Client: The target is dinitrogenase iron-molybdenum cofactor biosynthesis protein from Candidatus Lokiarchaeota archaeon.

Target sequence: MRKIIAIPANGPDLSDTISEHFGHCNYYLGVQINEDQTFEKTFSIQNNGHTGCMEPVMNLINKSVTEVIVGGIGGRPYMGFIQLGIPLNQGIVGRTVRENVELFINGKLTPLKDASCGGDPTHTHN

Starting nanobody: DVQLQESGGGLVQAGGSLRLSCAASGSITLNDVAGWWRQAPGKEREFVARIQGDGSTFLADSVKGRFTISIDSAENTLALQMNRLKPEDTAVYYCFAFVGRWYWGQGTQVTVSS

Consultant: Every structure here, and every gain, loss or tie in binding, is computed rather than measured.

Client: Binder D32 grazes target M58, V33 rests on M58, I61 and L84, F98 on M54 and M58, and W102 on M54, Q83 and L84. How does D32F+V33T+F98Y+W102E look for binding?

Consultant: Very poor; predicted binding deteriorates sharply, and no reliable pose emerges. Putting glutamate against a largely nonpolar surface may be costly, though no mutation is isolated.

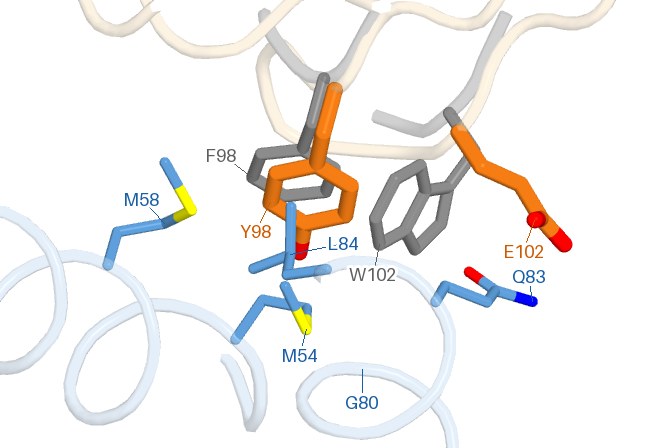
F98Y+W102E overlaid on the earlier pose near target M54, M58 and L84, with old side chains gray, new ones orange and target residues blue. These views use one predicted model apiece and draw its polar contacts as dashes; only those that persist from model to model count as bonds in the text.

Client: Binder S56 has no stable target contact. Claim: S56R binds better than the starting design. Agree or disagree?

Consultant: Agree, it is predicted to bind better and becomes the reference, the design that mutations build on. Arginine hydrogen-bonds to target S64 and the N62 backbone, probably thanks to its reach. Binder W102 also gains a hydrogen bond to Q83.

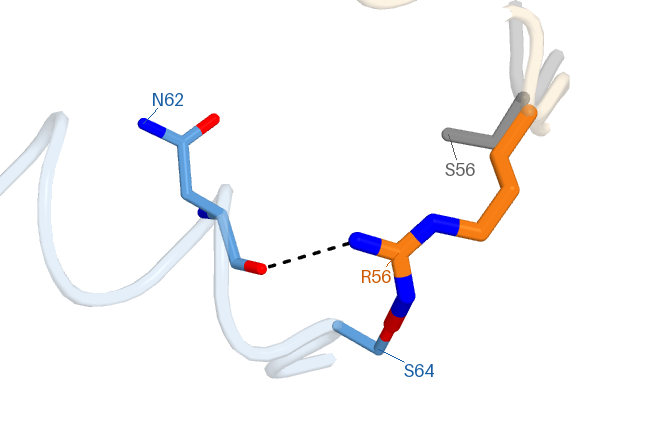
S56R beside target N62 and S64.

Client: Binder V33 touches target M58, I61 and L84, Q52 touches I61 and hydrogen-bonds to its backbone, and F96 meets L84. Is V33L+Q52N+F96M predicted to strengthen or weaken binding?

Consultant: Predicted to weaken it greatly, leaving no dependable pose. These substitutions largely preserve polarity, so shape and length may matter here.

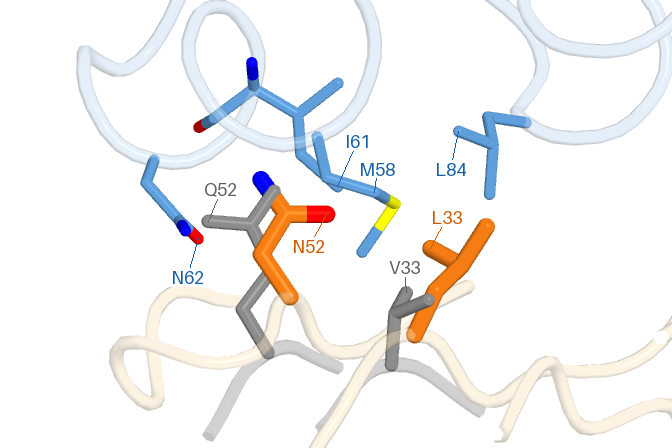
V33L+Q52N overlaid on the earlier pose near target M58, I61 and L84.

Client: Take binder Q52 alone, with its bond to the target's I61 backbone. Is binding enhanced by Q52L?

Consultant: No, predicted binding is diminished. Leucine still touches I61 but cannot form that hydrogen bond, a likely cost. Binder V33 also loses target I61, and R50 loses I86.

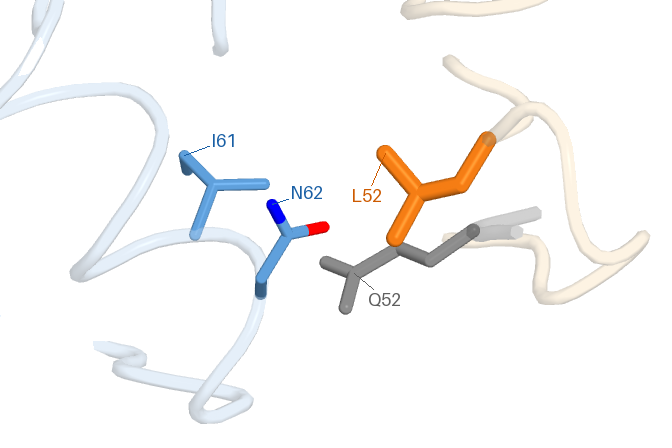
Q52L beside target I61 and N62.

Client: Binder R56 hydrogen-bonds to target N62 and S64. Does R56H make the association less stable?

Consultant: No, modelled stability is about the same, and the reference keeps arginine. Histidine makes no lasting contact, but binder W104 picks up target H125, which may compensate.

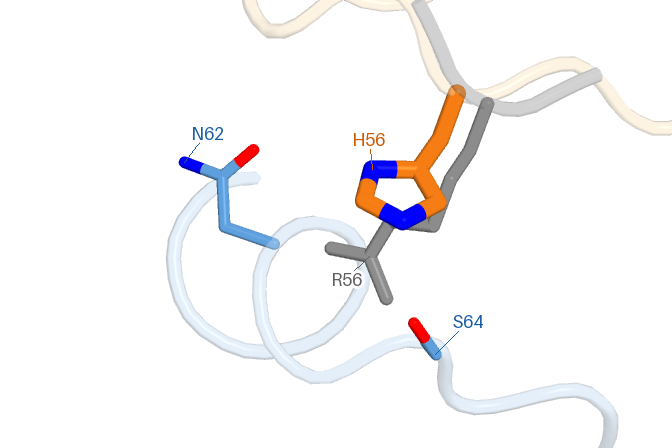
R56H beside target N62 and S64.

Client: Binder Q52 bonds to target I61, F58 brushes S64, and F98 lies against M54 and M58. How does Q52L+F58Y+F98Y look?

Consultant: Unremarkable, with predicted binding unchanged, so the reference stands. L52 touches target I61, Y58 brushes T66, and Y98 keeps the methionines. Since Q52L alone hurts, the tyrosines together seem to offset it.

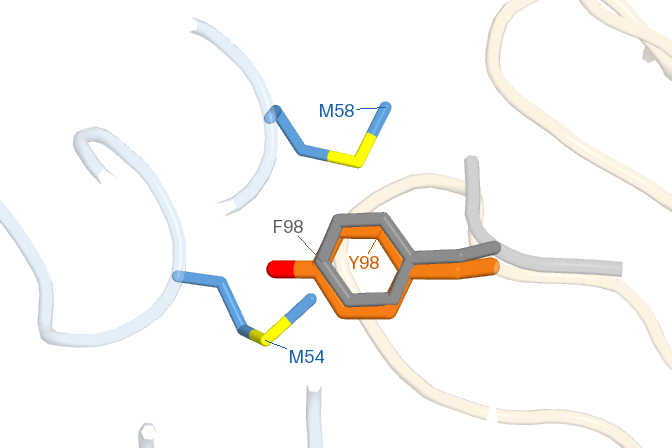
F98Y beside target M54 and M58.

Client: Binder D32 grazes target M58, R56 bonds to N62 and S64, and W102 covers M54, Q83 and L84. Claim: D32F+R56H+W102V beats the reference. Agree or disagree?

Consultant: Disagree; it is predicted to bind far worse, with no trustworthy pose. R56H alone is tolerated, so suspicion falls on the added bulk at 32 or on valine being too small to replace tryptophan.

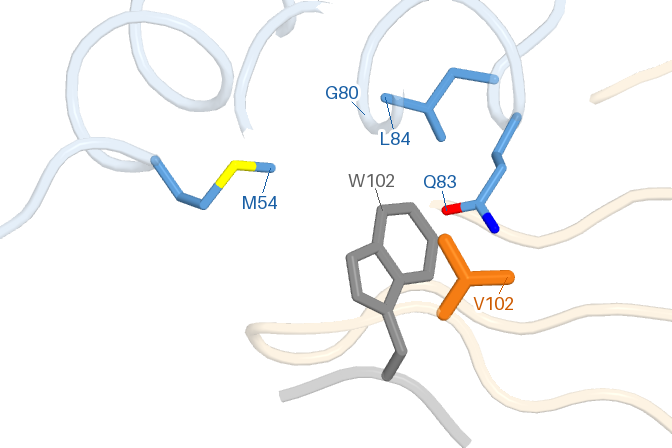
W102V beside target M54, G80, Q83 and L84.

Client: Binder F98, in CDR3, lies against target M54 and M58. Is F98I predicted to strengthen or weaken binding?

Consultant: Predicted to weaken it severely, and the binder cannot be placed reliably. Hydrophobicity alone seems insufficient: methionines often favor a flat aromatic face, which branched isoleucine lacks.

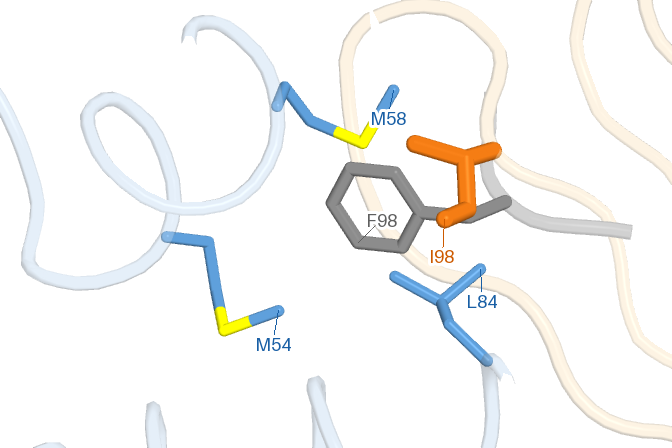
F98I beside target M54, M58 and L84.

Client: Binder V33 touches target M58, I61 and L84, Q52 bonds to I61, R56 to N62 and S64, and F98 meets the methionines. Is binding enhanced by V33T+Q52M+R56I+F98L?

Consultant: No, computed binding is diminished, and the pose shifts. T33 only grazes target L84, M52 touches I61, I56 holds nothing, and L98 meets M58 and L84. Binder R45 gains target M79, but W37 loses its bond to the Q83 backbone. Lost hydrogen bonds and altered packing probably both contribute.

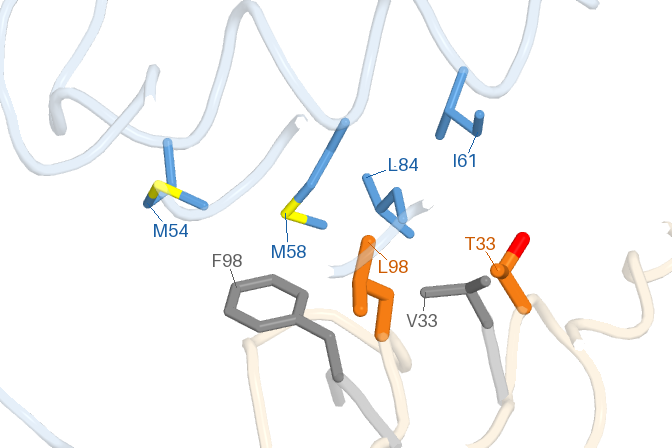
V33T+F98L beside target M54, M58, I61 and L84.

Client: Binder Q52 bonds to target I61, T57 has no stable contact, F58 brushes S64, and W102 covers M54, Q83 and L84, bonding to Q83. Does Q52L+T57P+F58Y+W102F make the association less stable?

Consultant: No, predicted association becomes more stable, making this the reference. L52 keeps target I61, Y58 settles against M1 and T66, and F102 covers M54, G80, Q83 and L84, while binder W104 now bonds to Q83. The smaller ring may fit better, and P57, though out of contact, may stiffen CDR2, but the credit cannot be divided.

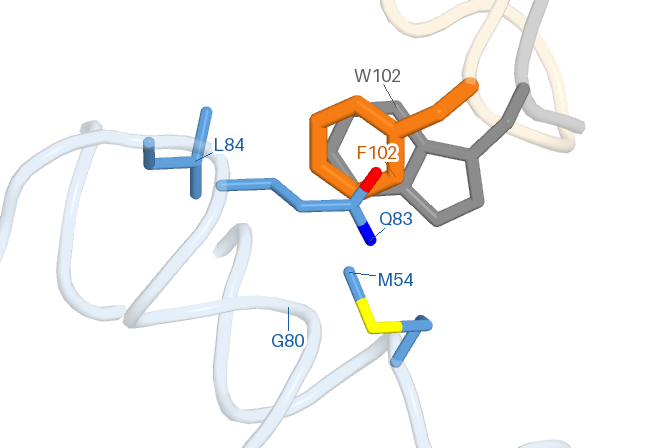
W102F beside target M54, G80, Q83 and L84.

Client: Binder R50 touches target I61 and I86 and bonds to the V65 and L84 backbones. L52 meets I61, R56 bonds to N62 and S64, and F102 covers the M54 patch. How does R50L+L52Y+R56L+F102G look?

Consultant: Very poor; modelled binding deteriorates steeply, without a credible pose. Removing the arginines' hydrogen bonds along with a whole ring probably strips away too much.

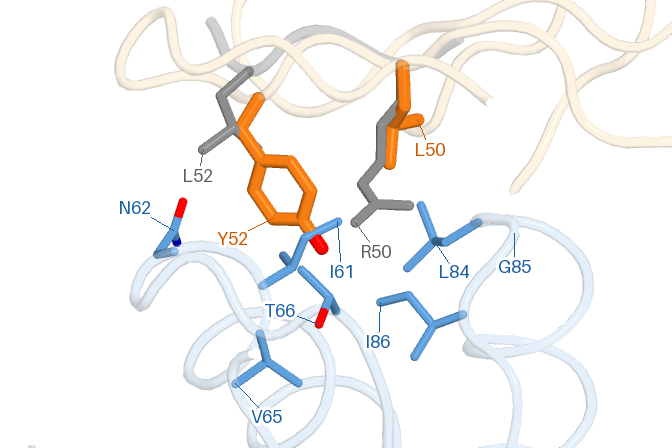
R50L+L52Y overlaid on the earlier pose near target I61, V65, L84 and I86.

Client: Binder R56 bonds to target N62 and S64, F96 touches L84, and F102 covers M54, G80, Q83 and L84. Claim: R56K+F96N+F102M binds better than the reference. Agree or disagree?

Consultant: Disagree; expected binding is far worse, and the pose is uncertain. Losing the aromatic cover around target L84 is a plausible cause, though lysine may contribute.

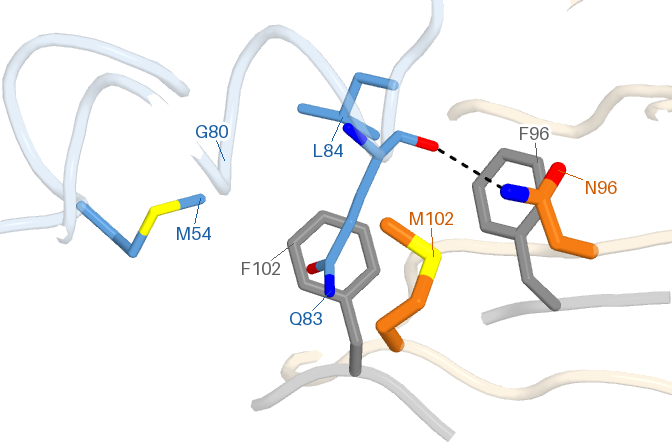
F96N+F102M beside target M54, G80, Q83 and L84.

Client: Take binder R56 alone, bonded to target N62 and S64. Is R56L predicted to strengthen or weaken binding?

Consultant: Predicted to weaken it. Leucine merely skims S64, with no hydrogen bonds. Given that histidine is tolerated, this spot seems to prefer a sizeable polar residue.

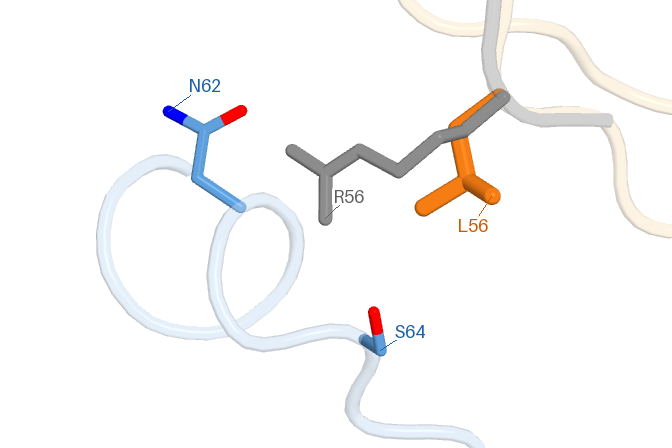
R56L beside target N62 and S64.

Client: Besides those R56 bonds, binder Y58 rests on target M1 and T66, and F98 on M54 and M58. Is binding enhanced by R56K+Y58Q+F98I?

Consultant: No, predicted binding is greatly diminished, with no convincing placement. F98I is very damaging alone and could explain this, so little follows about the other mutations.

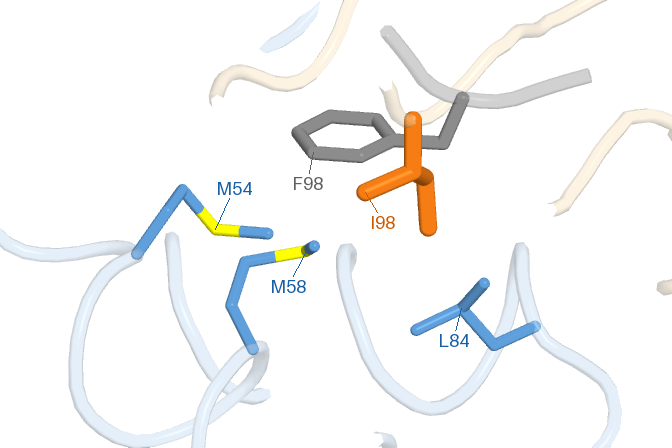
F98I beside target M54, M58 and L84.

Client: Binder L52 touches target I61, F98 meets M54 and M58, and F102 covers M54, G80, Q83 and L84. Does L52Y+F98L+F102L make the association less stable?

Consultant: Yes, the computed association is much less stable, and its geometry is unresolved. Leucines probably cannot reproduce the broad CDR3 rings, and tyrosine may crowd position 52.

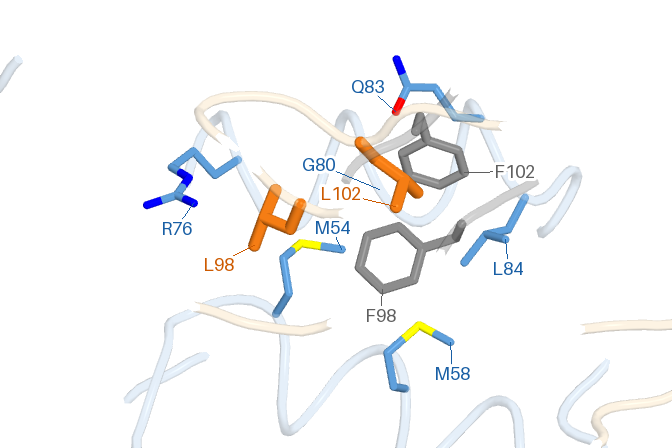
F98L+F102L beside target M54, M58, Q83 and L84.

Client: Binder D32, in CDR1, only grazes target M58. How does D32W look?

Consultant: Poor; predicted binding deteriorates. Tryptophan does lie against M58, but binder V33 loses that residue and L52 loses target I61. The bulky ring appears to displace useful packing.

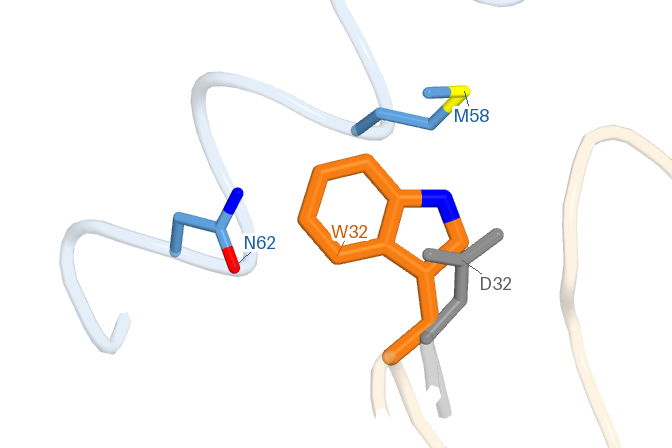
D32W beside target M58 and N62.

Client: Binder I28 has no lasting contact, D32 grazes target M58, and F98 meets M54 and M58. Claim: I28G+D32E+F98Y beats the reference. Agree or disagree?

Consultant: Agree, it is predicted to bind better and becomes the reference. G28 stays out of contact, E32 grazes target M58, and Y98 keeps a ring on the methionines. These unchanged contacts don't explain the gain.

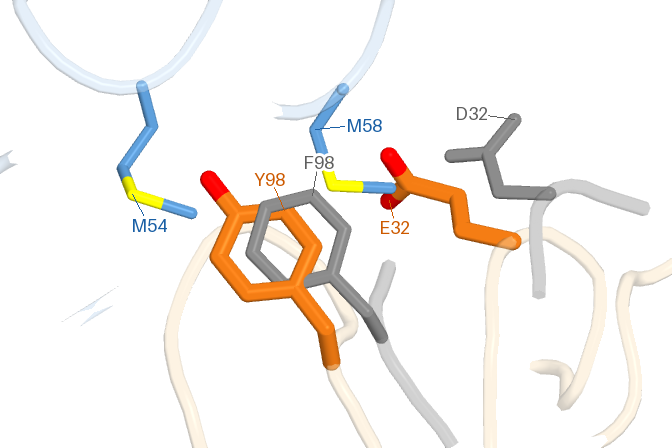
D32E+F98Y beside target M54 and M58.

Client: Binder E32 skims target M58, L52 touches I61, and Y58 rests on M1 and T66. Is E32D+L52D+Y58E predicted to strengthen or weaken binding?

Consultant: Predicted to weaken it drastically, with no reliable pose. Carboxylates are costly to bury and probably make poor substitutes for the packing residues at 52 and 58.

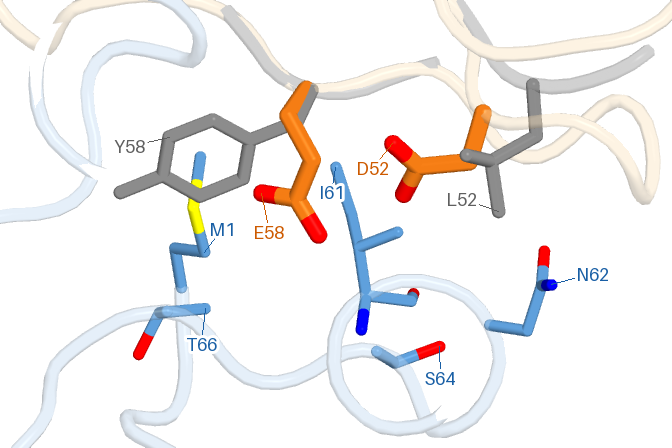
L52D+Y58E overlaid on the earlier pose near target M1, I61 and T66.

Client: Binder N31 and A34 in CDR1 and R101 in CDR3 lack stable target contacts. Is binding enhanced by N31D+A34S+R101Q?

Consultant: No, predicted binding is essentially unaltered, and the reference stands. The replacements also stay off the target, which likely explains the tie.

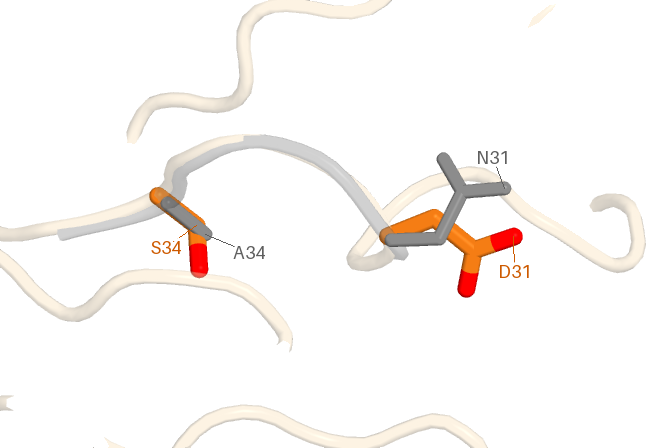
N31D+A34S, with no target residue close enough to draw.

Client: Which design is best overall, and what does this target want?

Consultant: The best carries I28G+D32E+Q52L+S56R+T57P+F58Y+F98Y+W102F. It is predicted to bind far better than the start, with a confidently modelled interface.

Final sequence: DVQLQESGGGLVQAGGSLRLSCAASGSGTLNEVAGWWRQAPGKEREFVARILGDGRPYLADSVKGRFTISIDSAENTLALQMNRLKPEDTAVYYCFAYVGRFYWGQGTQVTVSS

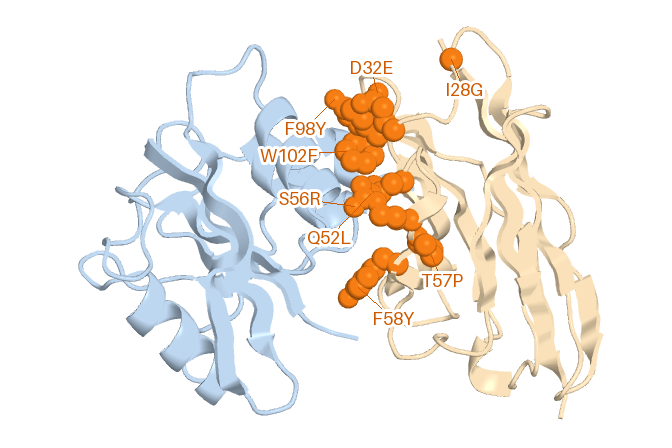
The final complex, with the target pale blue, the binder pale orange and side chains that differ from the start as orange spheres.

Consultant: The predictions favor close nonpolar packing over target M54, M58, I61 and L84. On the binder, that means aromatic rings at 96, 98 and 102, supported by compact V33 and framework F47. Leucine serves at 52 in combination, although glutamine does better when that position alone changes.

Around this core, they favor hydrogen bonds from binder R50 to the target's V65 and L84 backbones, from W37 and W104 to Q83, and from a long polar residue at 56 to N62 and S64, with Y58 against target M1 and T66.

They disfavor isoleucine at binder position 98, leucine at 56 and tryptophan at 32. Less directly, designs with several mutations argue against losing the rings at 96 and 102 or placing acidic residues at 52, 58 or 102.